# Editing an antibody Fv against a nucleotidyltransferase family protein

The target is a nucleotidyltransferase family protein from Actinomycetes.

Target sequence: MPALAPRRSVEARALIEEHRDELEAVLRRYRASNARVFGSVVRGEATTTSDLDLLVELSEPLSLFELARLERDLSMILEVGVDVVPDSGLRHTVRARALAETVPL

Starting Fv, numbered sequentially along each chain: VH: QVQLVQSGAEVKKPGASVKVSCKASGYTFTNYDINWVRQATGQGLEWMGWIYAYTGDTGYAQKFQGRVTMTRNTSISTAYMELSSLRSEDTAVYYCARDISYYRAGKFAYWGQGTTVTVSS VL: QSVLTQPPSVSAAPGQKVTISCSGSSSNIGRGRVSWYQQLPGTAPKLLIYDNSKRPSGIPDRFSGSKSGTSATLGITGLQTGDEADYYCGTLDLGEDVTVVFGGGTKLTVL

Modelled complex:
Amino acid sequence: MPALAPRRSVEARALIEEHRDELEAVLRRYRASNARVFGSVVRGEATTTSDLDLLVELSEPLSLFELARLERDLSMILEVGVDVVPDSGLRHTVRARALAETVPL
Amino acid sequence: QVQLVQSGAEVKKPGASVKVSCKASGYTFTNYDINWVRQATGQGLEWMGWIYAYTGDTGYAQKFQGRVTMTRNTSISTAYMELSSLRSEDTAVYYCARDISYYRAGKFAYWGQGTTVTVSS
Amino acid sequence: QSVLTQPPSVSAAPGQKVTISCSGSSSNIGRGRVSWYQQLPGTAPKLLIYDNSKRPSGIPDRFSGSKSGTSATLGITGLQTGDEADYYCGTLDLGEDVTVVFGGGTKLTVL
């Protein structure tokens, strides 16, 4: 995982590596793949209260509440807030902004 | 322009059912959930549940389990909420609402005009 | 008996500042992102703030939001008589079930 900015980013990277198999199992359960980190963690602006922003590909569309369950399950593993943004359907106005800064999980 | 236009006011007797419609326009209907929120006169907002227009999957607040059914017809971009075994406590304005984005639940940027349902003996 | 607790009412004079609090728990405000809604008399709610502090297009910057721990705050500066309304906080509750919860509402009077 590429180096991320200050202490929160280092903690997030360590937690991801420690729990990689569990994280990948949760992602597979929701048929999510190609997970990538973006946002404040990548930009070096993360604080102890910052969420981990994660861009994923979905083989089947999920409802917003199903996405919230995925976020909850990932957050429980990482012990930090996780926001999941699906790449499918992102071919709208927000996609370009999110993709400009992604780093693979 | 995202719009949600609801069916008109209903007056019902206790024990009856009501079905409220919510016709969506100005966006791709199947990309979003429709949520239902009600408000009794002089009271706060109460979330009832959601339906995902793509799959028809639903999730209901525990209070309404067994009495509420949410459906949709994707060919006319319309969601429906049916509440059965009505009681006087169900007298309220019923709103449909859509989230601000396709990836953030619970952030209701677009609301229907509301449908008043009155349950009286 | 709303899940989130708000003061029932607040008041202030035109031009003044007011804050409206919203208290919850670790499973909702603690882990979720807070939205605020304005409801003018006889109308549907209008989203003022989402994701704790973001304003939708068209919402003036005299409306602000913040969150700390299990509490959130809506701030309104430069009060106008047109701000007289009910204000609701809302968020996801990420407990056993994922649900939406609201505060009981706060009536703002501009005197």

All structures and binding changes here are computed, not measured in the lab.

## Trial 1: VH A to I at position 105

What does a larger hydrophobic residue do in CDR-H3?

Prediction: Isoleucine scores below the reference, the best design so far, which here is the starting Fv. Alanine nestles against target L64 and F65, whereas the variant cannot be placed reliably, suggesting limited room.

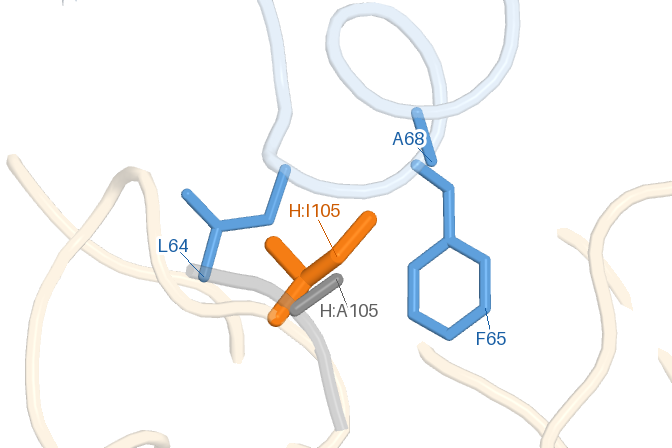
VH A to I at position 105, overlaid on the reference pose, with the old side chain gray, the new orange, and target L64, F65 and A68 blue. Only one of the repeated predictions is pictured each time, with dashes for its possible hydrogen bonds; the text goes by what most predictions agree on, which may be fewer bonds.

## Trial 2: VH Y to M at position 54

Does this CDR-H2 ring matter?

Prediction: Methionine is about neutral. Both residues rest against target P61, so that contact seems not to require a ring. Tyrosine stays.

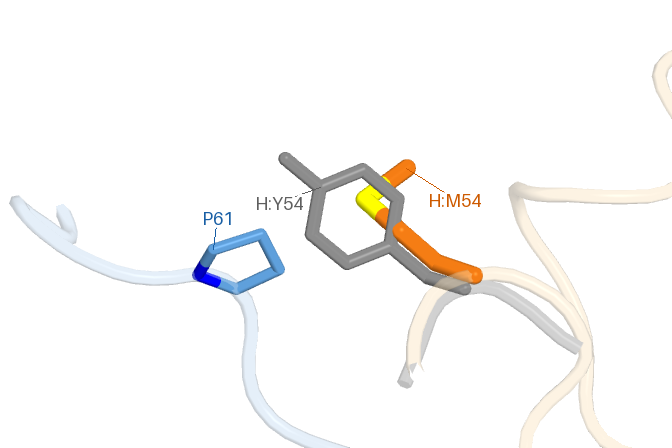
VH Y to M at position 54, with target P61.

## Trial 3: VH D to G at position 33

What if CDR-H1 sheds a side chain?

Prediction: Glycine is computed to be unfavorable. Aspartate touches target L64 and hydrogen-bonds to its backbone. Without it the pose becomes uncertain, perhaps because an anchor is gone.

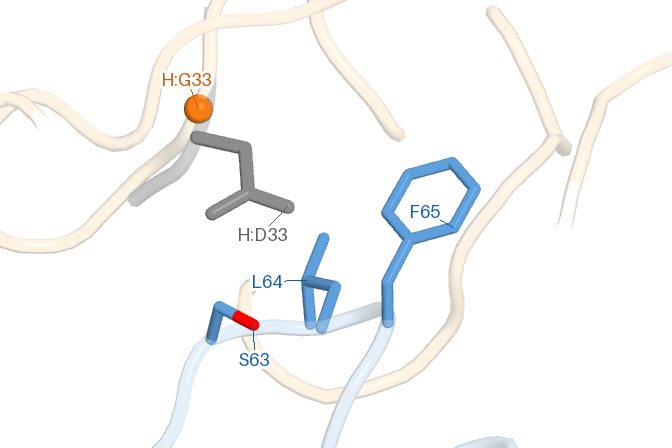
VH D to G at position 33, with target S63, L64 and F65.

## Trial 4: VH D to M at position 99

How does a nonpolar replacement fare in CDR-H3?

Prediction: Methionine scores about level with the reference. It keeps aspartate's contact with target L64 and adds F65, which VH N35 now also touches. The extra packing brings no clear benefit, and aspartate stays.

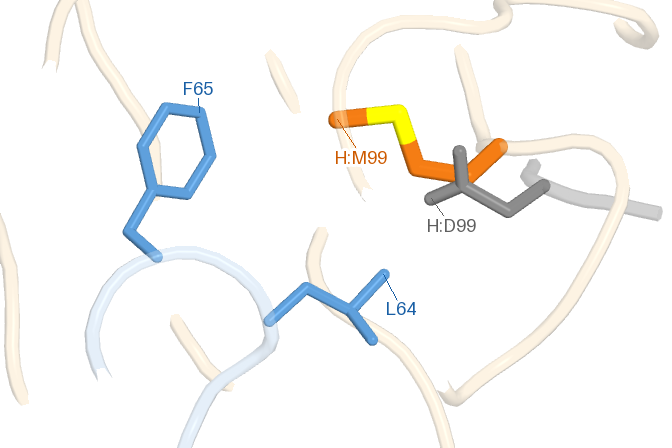
VH D to M at position 99, with target L64 and F65.

## Trial 5: VH Y to R at position 102

What happens when a CDR-H3 aromatic gives way to a positive charge?

Prediction: Arginine scores far above the reference and is carried forward. Tyrosine lies against target P86 and G89, while arginine only grazes L64.

Elsewhere, VH Y103 leaves target V85 and P86, and VH D33 shifts its packing from L64 to S63. VH N35 gains target F65, and VH W50 gains E66. The benefit may come from this rearrangement, since arginine's own contact explains little.

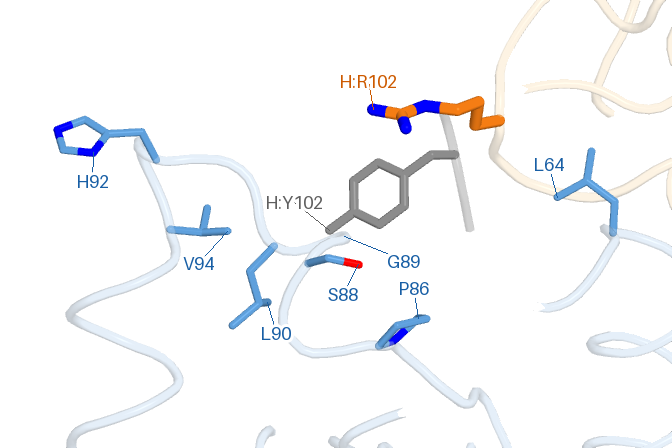
VH Y to R at position 102, with target residues including L64, P86 and G89.

## Trial 6: VH D to Y at position 33 and Y to A at position 54

What if CDR-H1 gains a ring while CDR-H2 gives one up?

Prediction: The pair is computed to be strongly unfavorable, with no dependable pose. It removes the carboxylate that bonds to target L64 and the ring against P61. Either edit could be responsible.

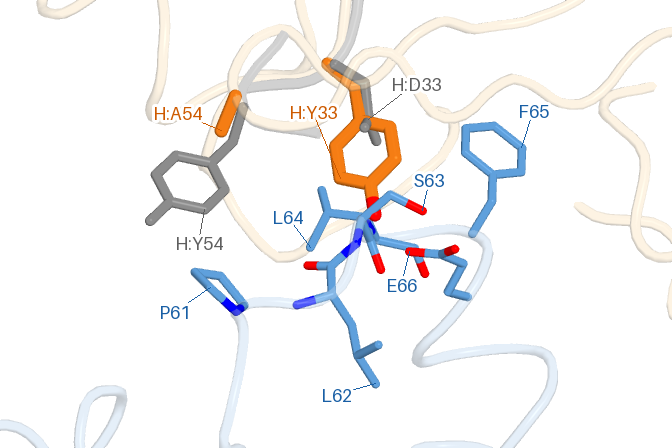
VH D to Y at position 33 and Y to A at position 54, overlaid on the reference pose, with target P61 through E66.

## Trial 7: VH D to V at position 33 and Y to M at position 52

How do two nonpolar replacements suit these loops?

Prediction: This variant scores far below the reference, and its placement is uncertain. Valine cannot supply aspartate's hydrogen bond, and methionine may not reproduce tyrosine's broad contact with target P61, L62 and S63. Their effects cannot be separated.

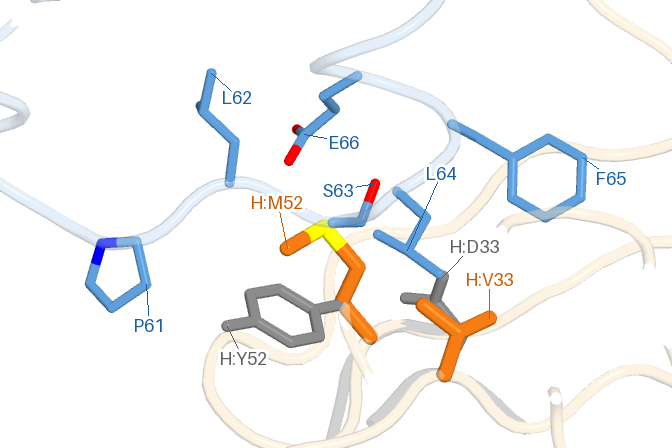
VH D to V at position 33 and Y to M at position 52, overlaid on the reference pose, with target P61 through E66.

## Trial 8: VH A to K at position 105

What does a flexible, charged residue do here?

Prediction: Lysine is computed to be highly unfavorable, leaving the pose unresolved. In alanine's place, it would bring bulk and charge against hydrophobic target L64 and F65, probably a poor match.

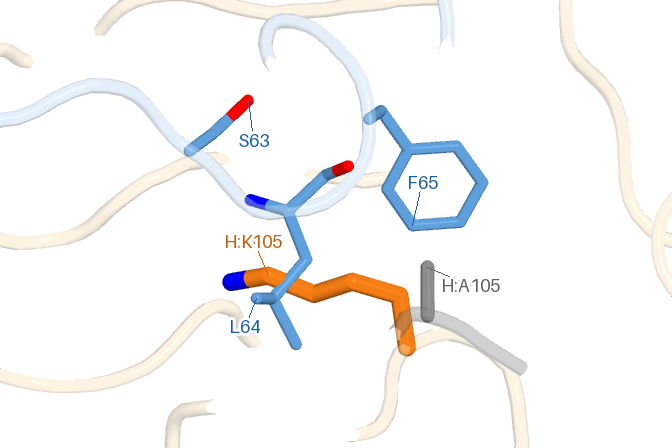
VH A to K at position 105, overlaid on the reference pose, with target S63, L64 and F65.

## Trial 9: VH D to S at position 33 and R to Y at position 102

How does a small polar residue combine with the starting tyrosine?

Prediction: The combination scores far below the reference and yields no reliable pose. Undoing trial 5 probably contributes. Serine may also be too short to replace aspartate's bond to target L64, though it is not tested alone.

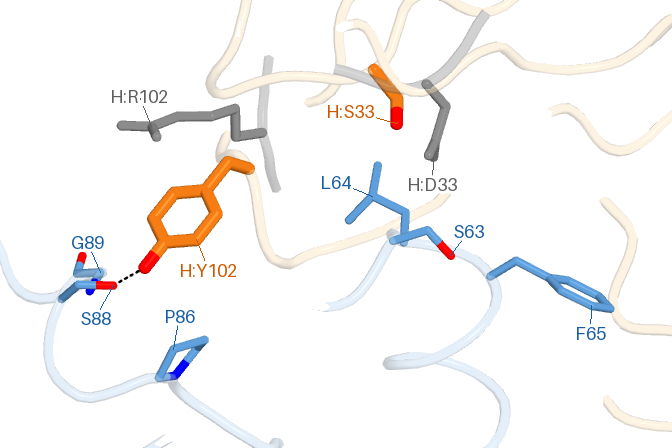
VH D to S at position 33 and R to Y at position 102, with target residues including S63, L64 and P86.

## Trial 10: VH R to H at position 104 and A to L at position 105

What comes of editing two CDR-H3 neighbors?

Prediction: Together they are computed to be very unfavorable, and the new contacts are uncertain. Histidine may forfeit arginine's salt bridge to target D83, while leucine may crowd L64 and F65. Crowding would fit trials 1 and 8, but neither edit is isolated.

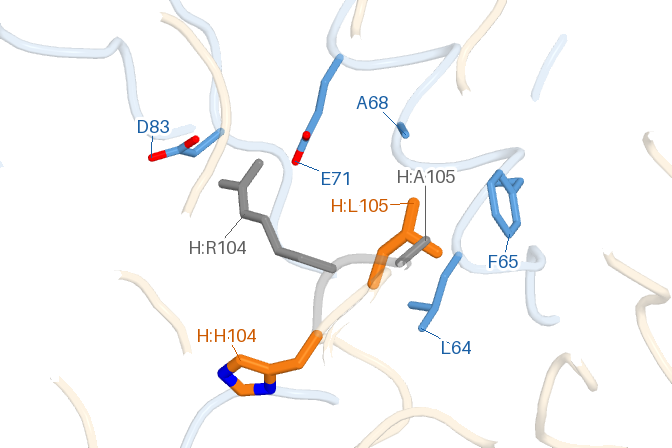
VH R to H at position 104 and A to L at position 105, with target residues including L64, F65 and D83.

## Trial 11: VH S to D at position 101 and VL G to S at position 95

What if CDR-H3 and CDR-L3 change together?

Prediction: The pair is computed to be favorable, and both edits join the reference. VH position 101 only brushes target L64, before and after. VL G95's backbone bonds to target R72, whereas serine has no consistent contact in this model, and VL L92 loses target F65. These contacts do not explain the gain, and neither edit can take sole credit.

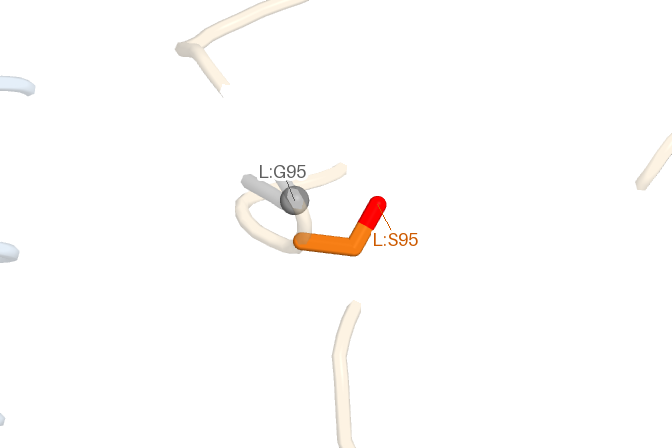
VL G to S at position 95, with no target residue near enough to draw.

## Trial 12: VH D to L at position 57

What does removing a CDR-H2 charge do?

Prediction: Leucine scores above the reference and is kept. Aspartate sits near target E66, another negative charge. Leucine packs against that glutamate, while VH W50 loses contact with it. Relief of repulsion is a plausible explanation.

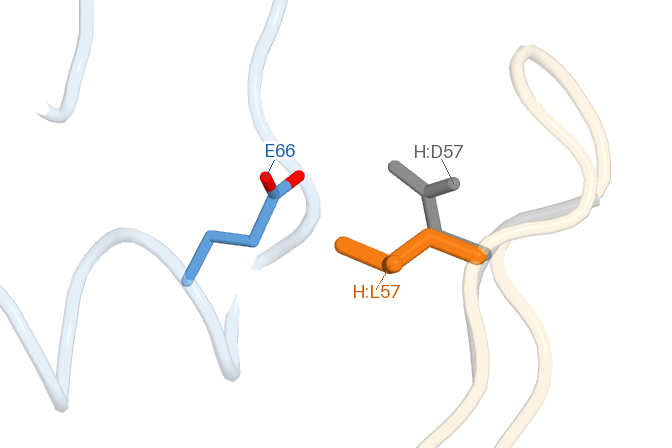
VH D to L at position 57, with target E66.

## Trial 13: VH Y to R at position 54

How does a positive charge fare in this loop?

Prediction: Arginine makes little difference, so tyrosine stays. The ring now touches target E60 and P61. Arginine retains only P61 and forms no salt bridge with E60.

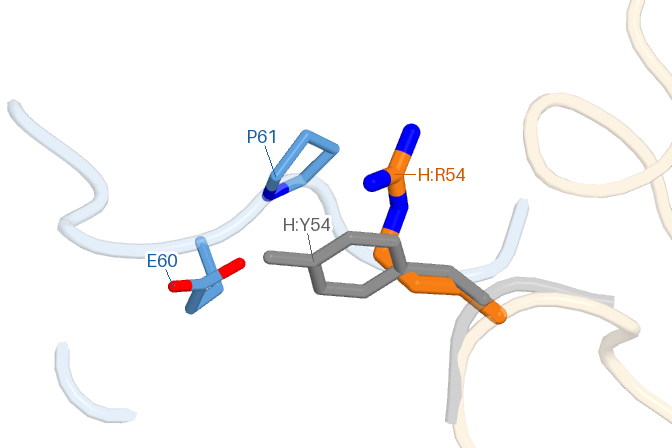
VH Y to R at position 54, with target E60 and P61.

## Trial 14: VH R to Y at position 104

How much does this CDR-H3 charge matter?

Prediction: Tyrosine scores roughly even with the reference and is not adopted. Arginine now forms salt bridges with target E71 and D83, while tyrosine merely skims L64. VL R33 also loses its bridge to D83, so these pairings appear dispensable here.

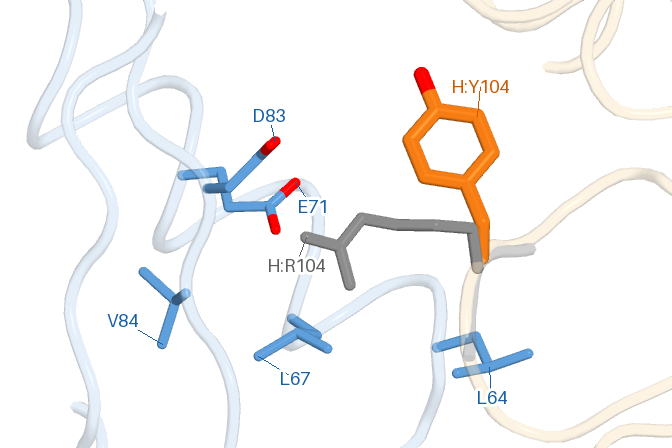
VH R to Y at position 104, with target residues including L64, E71 and D83.

## Trial 15: VL E to H at position 96

What if histidine replaces a CDR-L3 acid?

Prediction: The edit is computed to be about neutral, and glutamate stays. Both residues hydrogen-bond to target R72 through their backbone, which may explain the tolerance.

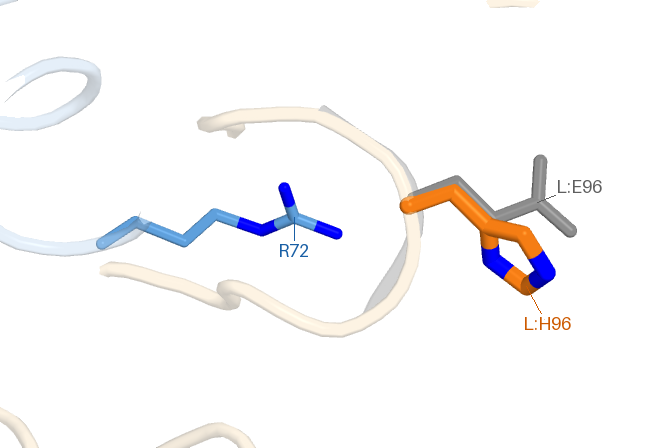
VL E to H at position 96, with target R72.

## What this target wants from a binder

The best design comes from trial 12 and scores far above the start. It carries VH S to D at position 101, Y to R at position 102 and D to L at position 57, plus VL G to S at position 95.

Final Fv: VH: QVQLVQSGAEVKKPGASVKVSCKASGYTFTNYDINWVRQATGQGLEWMGWIYAYTGLTGYAQKFQGRVTMTRNTSISTAYMELSSLRSEDTAVYYCARDIDRYRAGKFAYWGQGTTVTVSS VL: QSVLTQPPSVSAAPGQKVTISCSGSSSNIGRGRVSWYQQLPGTAPKLLIYDNSKRPSGIPDRFSGSKSGTSATLGITGLQTGDEADYYCGTLDLSEDVTVVFGGGTKLTVL

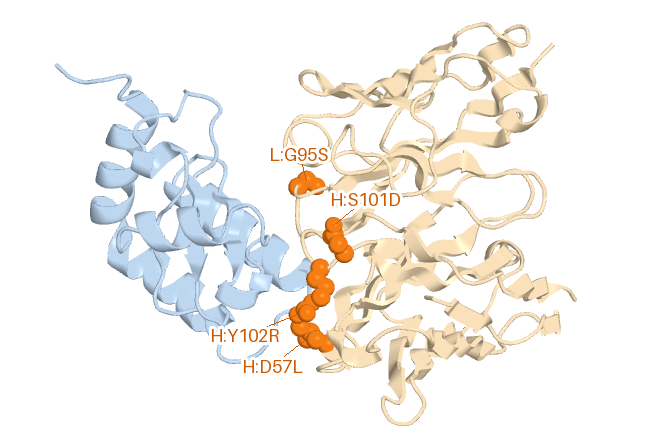
The final complex, with the target pale blue, the binder pale orange and side chains that differ from the start as orange spheres.

The confidently modelled interface centers on target P61 through F65. VH W50 and Y52 cover this stretch with aromatic rings, while VH N35 and W47 and VL V98 and V100 surround F65. The backbone of VL positions 94 to 96, including S95 in this model, bonds to target R72.

In VH, the predictions favor aspartate at 33 for the bond to target L64, small alanine at 105, arginine over tyrosine at 102, and uncharged leucine at 57. They also favor VH D101 and VL S95 as a pair. VH positions 54, 99 and 104 and VL position 96 tolerate the single edits tried.

The predictions argue against enlarging VH A105, replacing VH D33, or putting a negative charge beside target E66.